A phenylalanine near the end of the target's chain offers a binder something to build around: an aromatic ring, with a valine and an isoleucine on a neighbouring helix extending the greasy patch. The target is a phage tail assembly protein from Rhizobium, and the binder is a 63-residue minibinder with two helices.

Target sequence: MTRFDLDFPDLEPEHSGTAADDRDLPDRPFEPALTIAVDPKAGARSHTLLVPLKVNGKWLRQITLRLPSQGQIDDYVNNENASRRLLLAELAGVDPLIIKALRWPDSEAVHQIFHDIVPQFISEG

Starting binder: SELLRLFRRLFRRQYRKFVKNFLREARERLGLKSKREFKREFRRRFRPWLESFLRYFYYSHIQ

Folding the sequences together gives this model.
Amino acid sequence: MTRFDLDFPDLEPEHSGTAADDRDLPDRPFEPALTIAVDPKAGARSHTLLVPLKVNGKWLRQITLRLPSQGQIDDYVNNENASRRLLLAELAGVDPLIIKALRWPDSEAVHQIFHDIVPQFISEG
Amino acid sequence: SELLRLFRRLFRRQYRKFVKNFLREARERLGLKSKREFKREFRRRFRPWLESFLRYFYYSHIQ
Repeated sequence: MTRFDLDFPDLEPEHSGTAADDRDLPDRPFEPALTIAVDPKAGARSHTLLVPLKVNGKWLRQITLRLPSQGQIDDYVNNENASRRLLLAELAGVDPLIIKALRWPDSEAVHQIFHDIVPQFISEG
Repeated sequence: SELLRLFRRLFRRQYRKFVKNFLREARERLGLKSKREFKREFRRRFRPWLESFLRYFYYSHIQ
């Protein structure tokens, strides 16, 4: 399994049946799966744009970055194609081209928020 | 120096990502004009980056 699950049982023990069954695996039909919800606004940081952008006919006046989850940090570390720009856009919930279109003072402010909410090894490298 | 060598081998992708990002910033934003300035800025940035990554690695993988 991955390096993150030290006592994780290897869920691929003898998986000949898995290949034959495709994805229709039985599980605990009456037991609820683990449900995790977060308040998307808790801890979020926002910047009001000095120069609003018009995106697909609608004005964008504020960029809000959400705090990254552990899983998002792991994905950045483990994905060769991950980049700070893509992670920033993901945390902001906007297309990366929107970040590229920001005027510099707005871009600087957004990147400062990013720096403040991600681990230093991401913001500095 | 031996520990740095080992780190580079074990975490080659992360080290390369740091170097790539540093060189981009040095070229585009920092205006560093000499080899001495590049080396100084690289050293200044590298240790905090390394410490941050090792903390992440420790908390993510040590049980």

Nothing here rests on measured binding; every structure and every effect is a prediction.

That ring is the target's Phe121. At the start, the binder's second helix meets it with Trp49, Ser52, Phe53 and Tyr56, while the first helix runs past the target's Tyr76, Val77 and Glu80. Each design makes one or two swaps in the parent, the best binder so far.

## Design 1: Y56E and I62W

This pair brings a large predicted loss of affinity. In the parent, Tyr56 rests against the target's Ile73, Val77 and Phe121 and hydrogen-bonds to Asp74, while Ile62 makes no lasting contact. The variant cannot be placed reliably. Glutamate probably suits neither the greasy patch nor its acidic neighbour, though Trp62 may contribute.

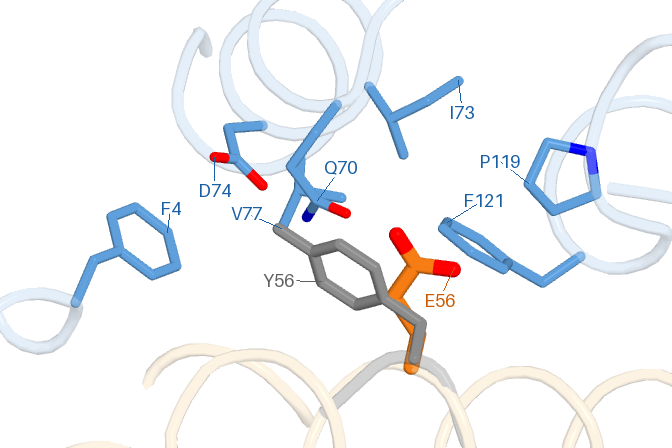
Y56E overlaid on the parent's pose near Ile73, Asp74, Val77 and Phe121, with the old side chain gray, the new one orange and target residues blue. Each close-up shows one of several predicted models, with close polar atoms joined by dashes; the discussion ignores those that don't recur across predictions.

## Design 2: Y56F

All told, the Y56F variant is predicted to bind much more strongly, and becomes the parent. Dropping the hydroxyl removes the hydrogen bond to the target's Asp74, but the ring keeps its hydrophobic partners. The binder also shifts: Leu10 reaches the target's Val77, Gln14 reaches Phe121, and Arg13 bonds to the Asn78 backbone, while Gln14 and Lys17 give up their old backbone bonds. The gain may come from this reseating.

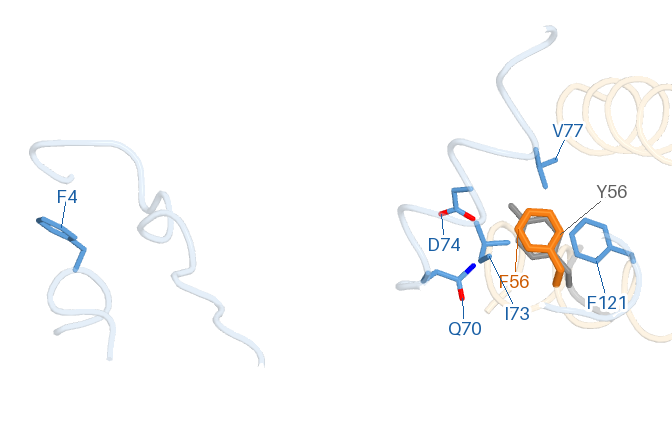
Y56F beside the target's Ile73, Asp74, Val77 and Phe121.

## Design 3: R24K and F56W

These swaps yield a binder expected to grip far less firmly than the parent. No dependable pose emerges. Lys24 keeps the positive charge that sat near the target's Arg84, and tryptophan may be too bulky for the place Phe56 filled, but the two effects cannot be separated.

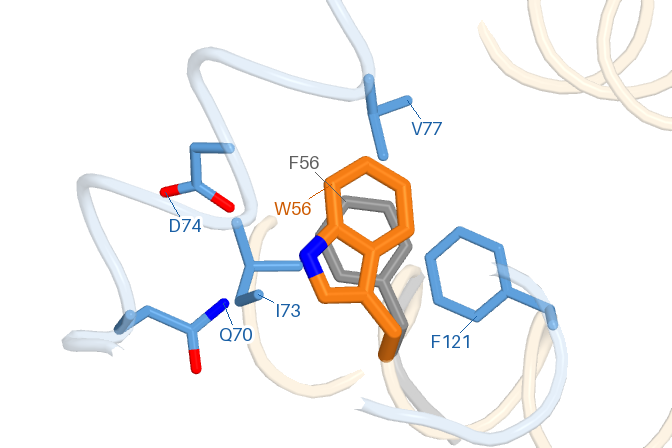
F56W overlaid on the parent's pose near the target's Ile73, Val77 and Phe121.

## Design 4: K17R and S52A

Set K17R with S52A against the parent, and the predicted advantage goes to the parent by a wide margin. Lys17 bonded to the backbone of the target's Ala82; arginine adds Tyr76 and Asn79. Ala52 still touches the target's Gln120 and Phe121 but loses serine's hydrogen bonds to their backbone. That missing hydroxyl is a plausible culprit.

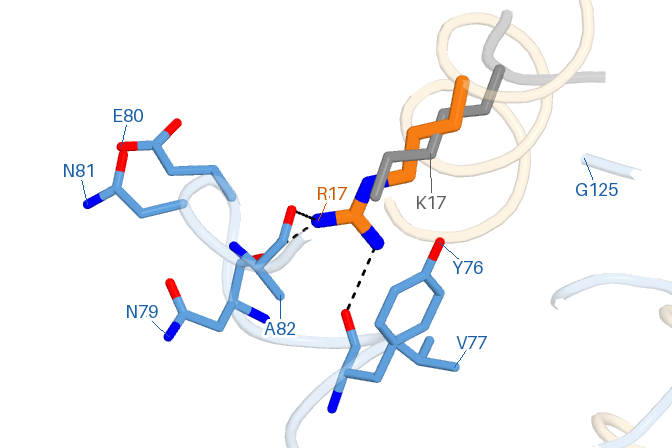
K17R beside the target's Tyr76, Asn79 and Ala82.

## Design 5: Q14M and R43H

If this pair is tested, it should come out ahead of the parent, so both swaps carry forward. Gln14 touched only the target's Phe121, whereas Met14, in a shifted pose, also lies against Tyr76 and Val77. Position 43 has no stable contact either way, making methionine's flexible, nonpolar chain the likelier cause.

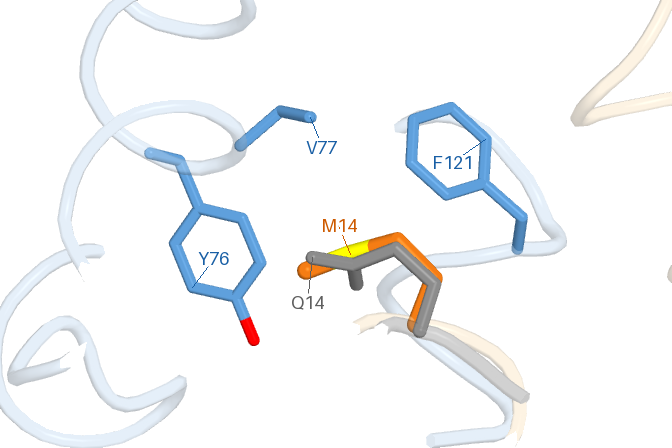
Q14M, with the old binder overlaid on the new pose, near the target's Tyr76, Val77 and Phe121.

## Design 6: K17H and S52M

Predicted affinity falls steeply with K17H and S52M. The model finds no convincing placement. Histidine may be too short to reach the target's Ala82 backbone as Lys17 did, and methionine replaces Ser52's small hydrogen-bonding group with bulk. Either could be responsible.

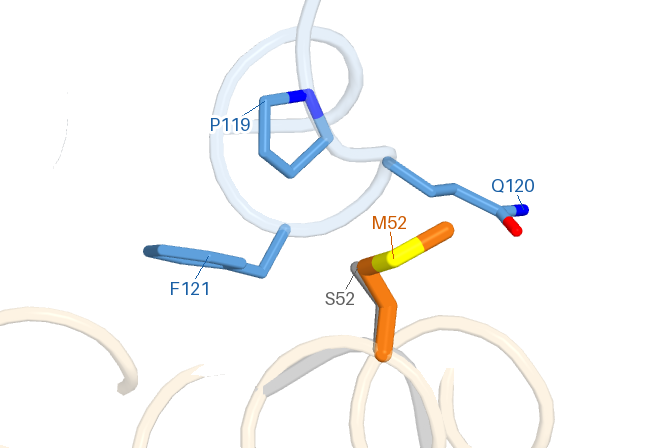
S52M overlaid on the parent's pose near the target's Pro119, Gln120 and Phe121.

## Design 7: L4M and K17E

Overall, this variant is predicted to bind much more weakly. Position 4 stays off the interface. Glu17 loses lysine's bond to the target's Ala82 and only grazes Gly125, and the shifted binder loses both Phe56's and Ser60's contacts with the target's Asp74. Backbone carbonyls need a hydrogen-bond donor, which glutamate lacks, so the charge reversal is the natural suspect.

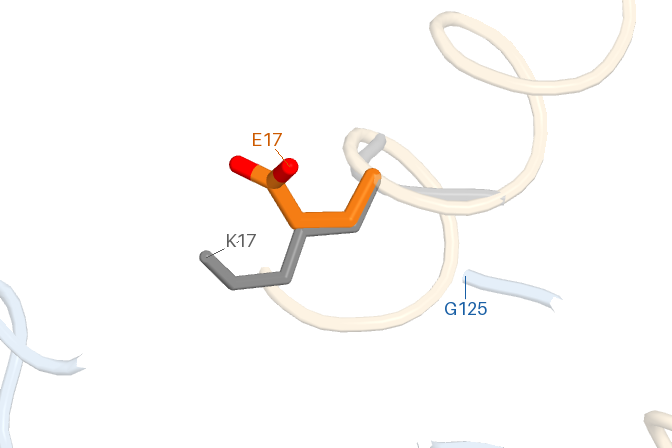
K17E, with the old binder overlaid on the new pose, near the target's Gly125.

## Design 8: F18V and F56Y

Together these give a binder modelled to hold on less firmly than the parent. Tyr56 restores the hydrogen bond to the target's Asp74, and Val18 settles against Gly125, which Phe18 only brushed. As the pose moves, the binder's Asn21 trades its bonds to the target's Arg84 and Glu124 for one to Gly125. Neither swap can be blamed alone.

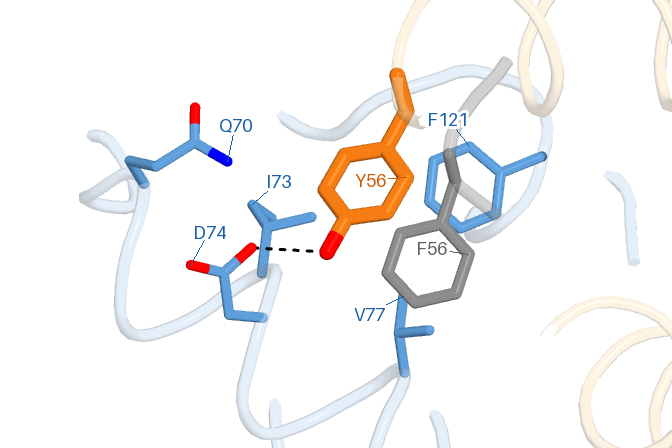
F56Y beside the target's Ile73, Asp74, Val77 and Phe121.

## Design 9: P48E

Between P48E and the parent, the predicted advantage lies with the parent. Pro48 hardly meets the target's Gln120, while glutamate hydrogen-bonds to it. Elsewhere, the binder's Arg13 loses its bond to the target's Asn78 backbone, which may offset the new contact.

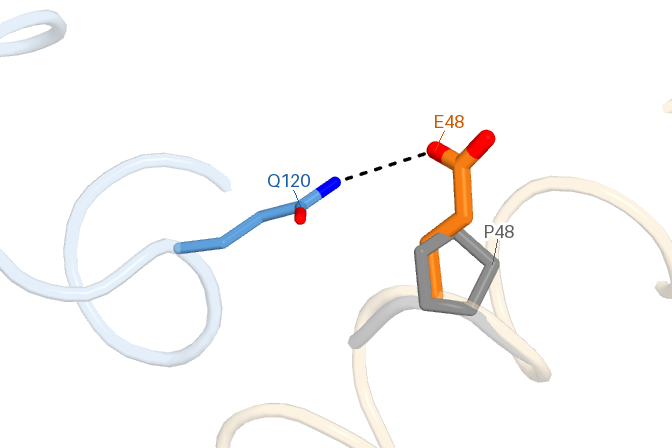
P48E, with the old binder overlaid on the new pose, near the target's Gln120.

## Design 10: H61Y

Put to the test, H61Y should finish about level with the parent, which stays. Tyrosine hydrogen-bonds to the target's Asn78, where histidine had no regular partner, and the binder's Phe18 moves against Glu124. A bond at the rim may add little because water can supply the same thing.

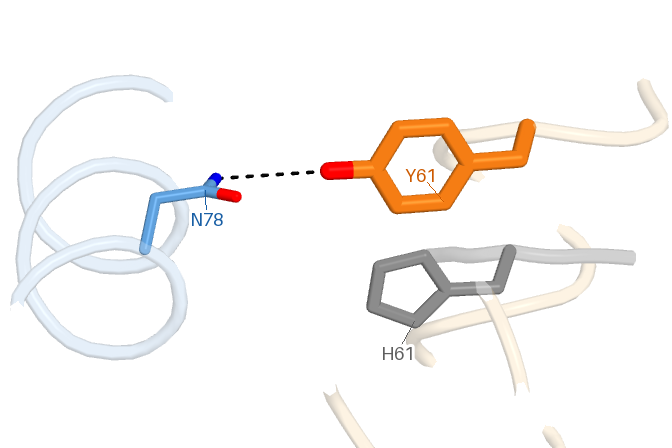
H61Y beside the target's Asn78.

## Design 11: L4V and R13W

The prediction for L4V with R13W is a large drop in affinity. Position 4 again sits clear of the target. Arg13 bonded to the backbone of the target's Val77 and Asn78; tryptophan keeps only the first bond and leans on Asn78, Asn79 and Glu80. This polar, acidic stretch probably prefers arginine's charge and multiple donors.

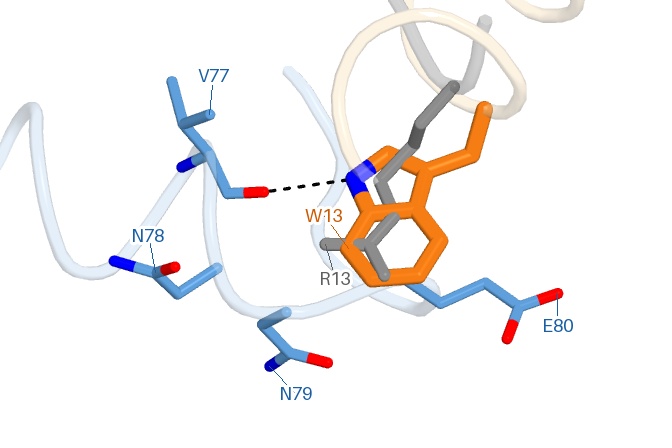
R13W beside the target's Val77, Asn78, Asn79 and Glu80.

## Design 12: F42V and F56M

On balance, this variant is expected to bind more weakly. Met56 keeps the target's Val77 and Phe121 but loses Ile73 and Asp74, suggesting that a ring covers the patch better. Position 42 makes no lasting target contact, though shrinking it could disturb the binder's own packing.

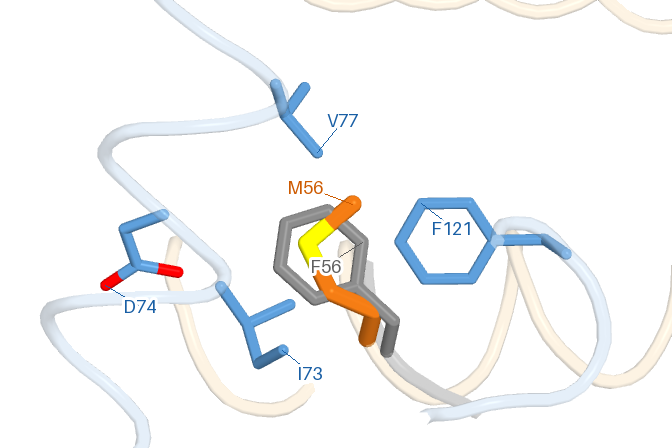
F56M beside the target's Ile73, Asp74, Val77 and Phe121.

## Design 13: K39I

K39I yields a binder predicted to grip about as firmly as the parent, and is not kept. Neither side chain engages the target consistently. The binder's Phe18 gains a contact with the target's Glu124, to no evident effect.

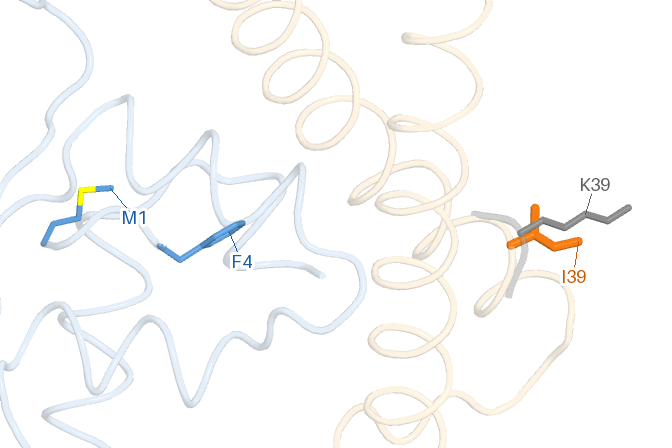
K39I with the target's Met1 and Phe4.

## Design 14: R5T and P48L

In this matchup the parent has a large predicted advantage. Position 5 has no regular partner, and leucine only skims the target's Gln120, as proline did. The pose shifts, costing the binder's Lys17 its contact with the target's Gly125, but the contacts do not explain so large a loss.

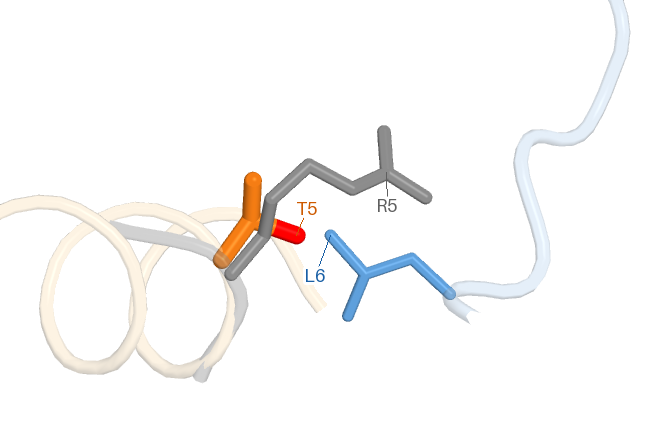
R5T, with the old binder overlaid on the new pose, near the target's Leu6.

## Design 15: K17R and F56Y

If tested, this pair should beat the parent, and both swaps carry forward. Arg17 exchanges lysine's bond to the target's Ala82 for backbone bonds to Tyr76 and Asn79, and lies against Tyr76. Tyr56 regains its bond to the target's Asp74 as the binder's Ser60 loses one. Each swap appeared earlier in a losing pair, which casts more suspicion on their partners there, S52A and F18V.

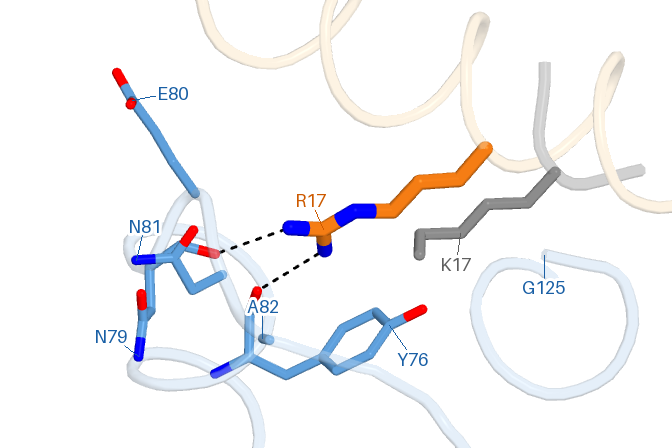
K17R beside the target's Tyr76, Asn79, Ala82 and Gly125.

## Design 16: Y56F

Here Y56F means a predicted loss of affinity. The ring keeps the target's Ile73, Val77 and Phe121, but the hydrogen bond to Asp74 goes, as does the salt bridge from the binder's Arg13 to the target's Glu80. The same swap helped greatly in design 2, so the hydroxyl's value appears to depend on how the rest of the binder sits.

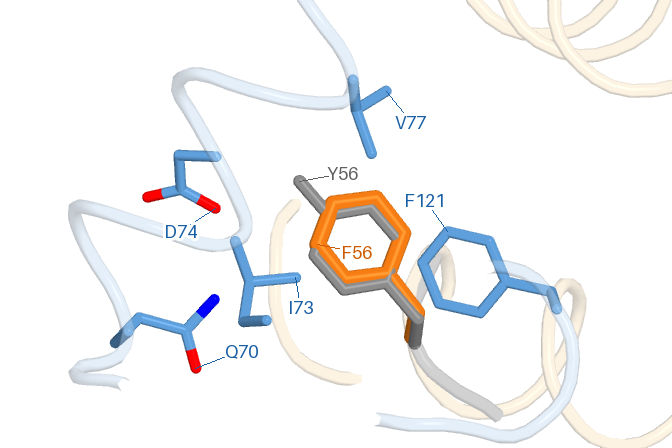
Y56F beside the target's Ile73, Asp74, Val77 and Phe121.

## Design 17: F38M

All told, the F38M variant is predicted to bind about the same, so the parent stays. Neither residue holds a contact with the target. The pose shifts and the binder's Arg13 loses its salt bridge to the target's Glu80, suggesting that this bridge alone is not decisive.

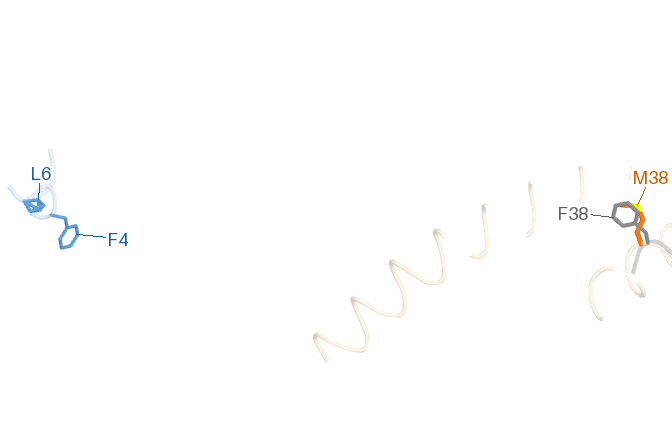
F38M with the target's Phe4 and Leu6.

## What the target wants

The best binder is design 15, predicted to bind far better than the start. It carries Q14M, K17R and R43H, with position 56 back at tyrosine.

Final binder: SELLRLFRRLFRRMYRRFVKNFLREARERLGLKSKREFKREFHRRFRPWLESFLRYFYYSHIQ

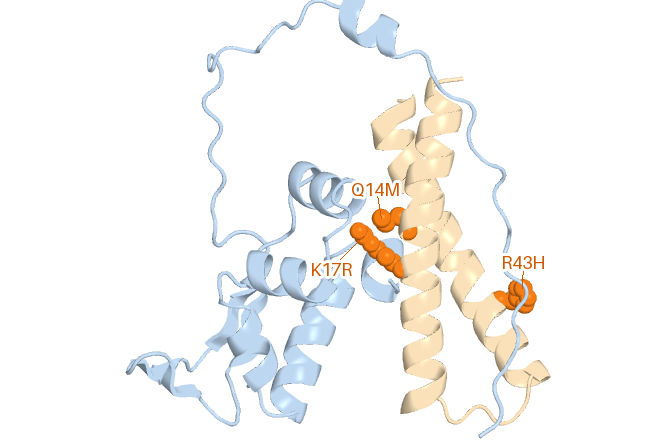
The final complex, with the target pale blue, the binder pale orange and side chains that differ from the start as orange spheres.

The predictions favor nonpolar cover for the target's Ile73, Val77 and Phe121, supplied by the binder's Met14, Trp49, Phe53 and a six-membered ring at 56. Tyrosine is preferred there once Met14 and Arg17 are present, while phenylalanine does better in the starting context.

Around that core, they favor hydrogen-bond donors for the target's exposed backbone: a small serine at binder position 52 for Gln120 and Phe121, and long, positive side chains at 13 and 17 for the stretch from Tyr76 to Glu80.

They disfavor designs with glutamate, tryptophan or methionine at 56, glutamate or histidine at 17, tryptophan at 13, or a replacement for Ser52, although all of these come paired with other swaps. Both designs that replace Pro48 also fall behind, and an extra hydrogen bond at the rim brings no predicted gain.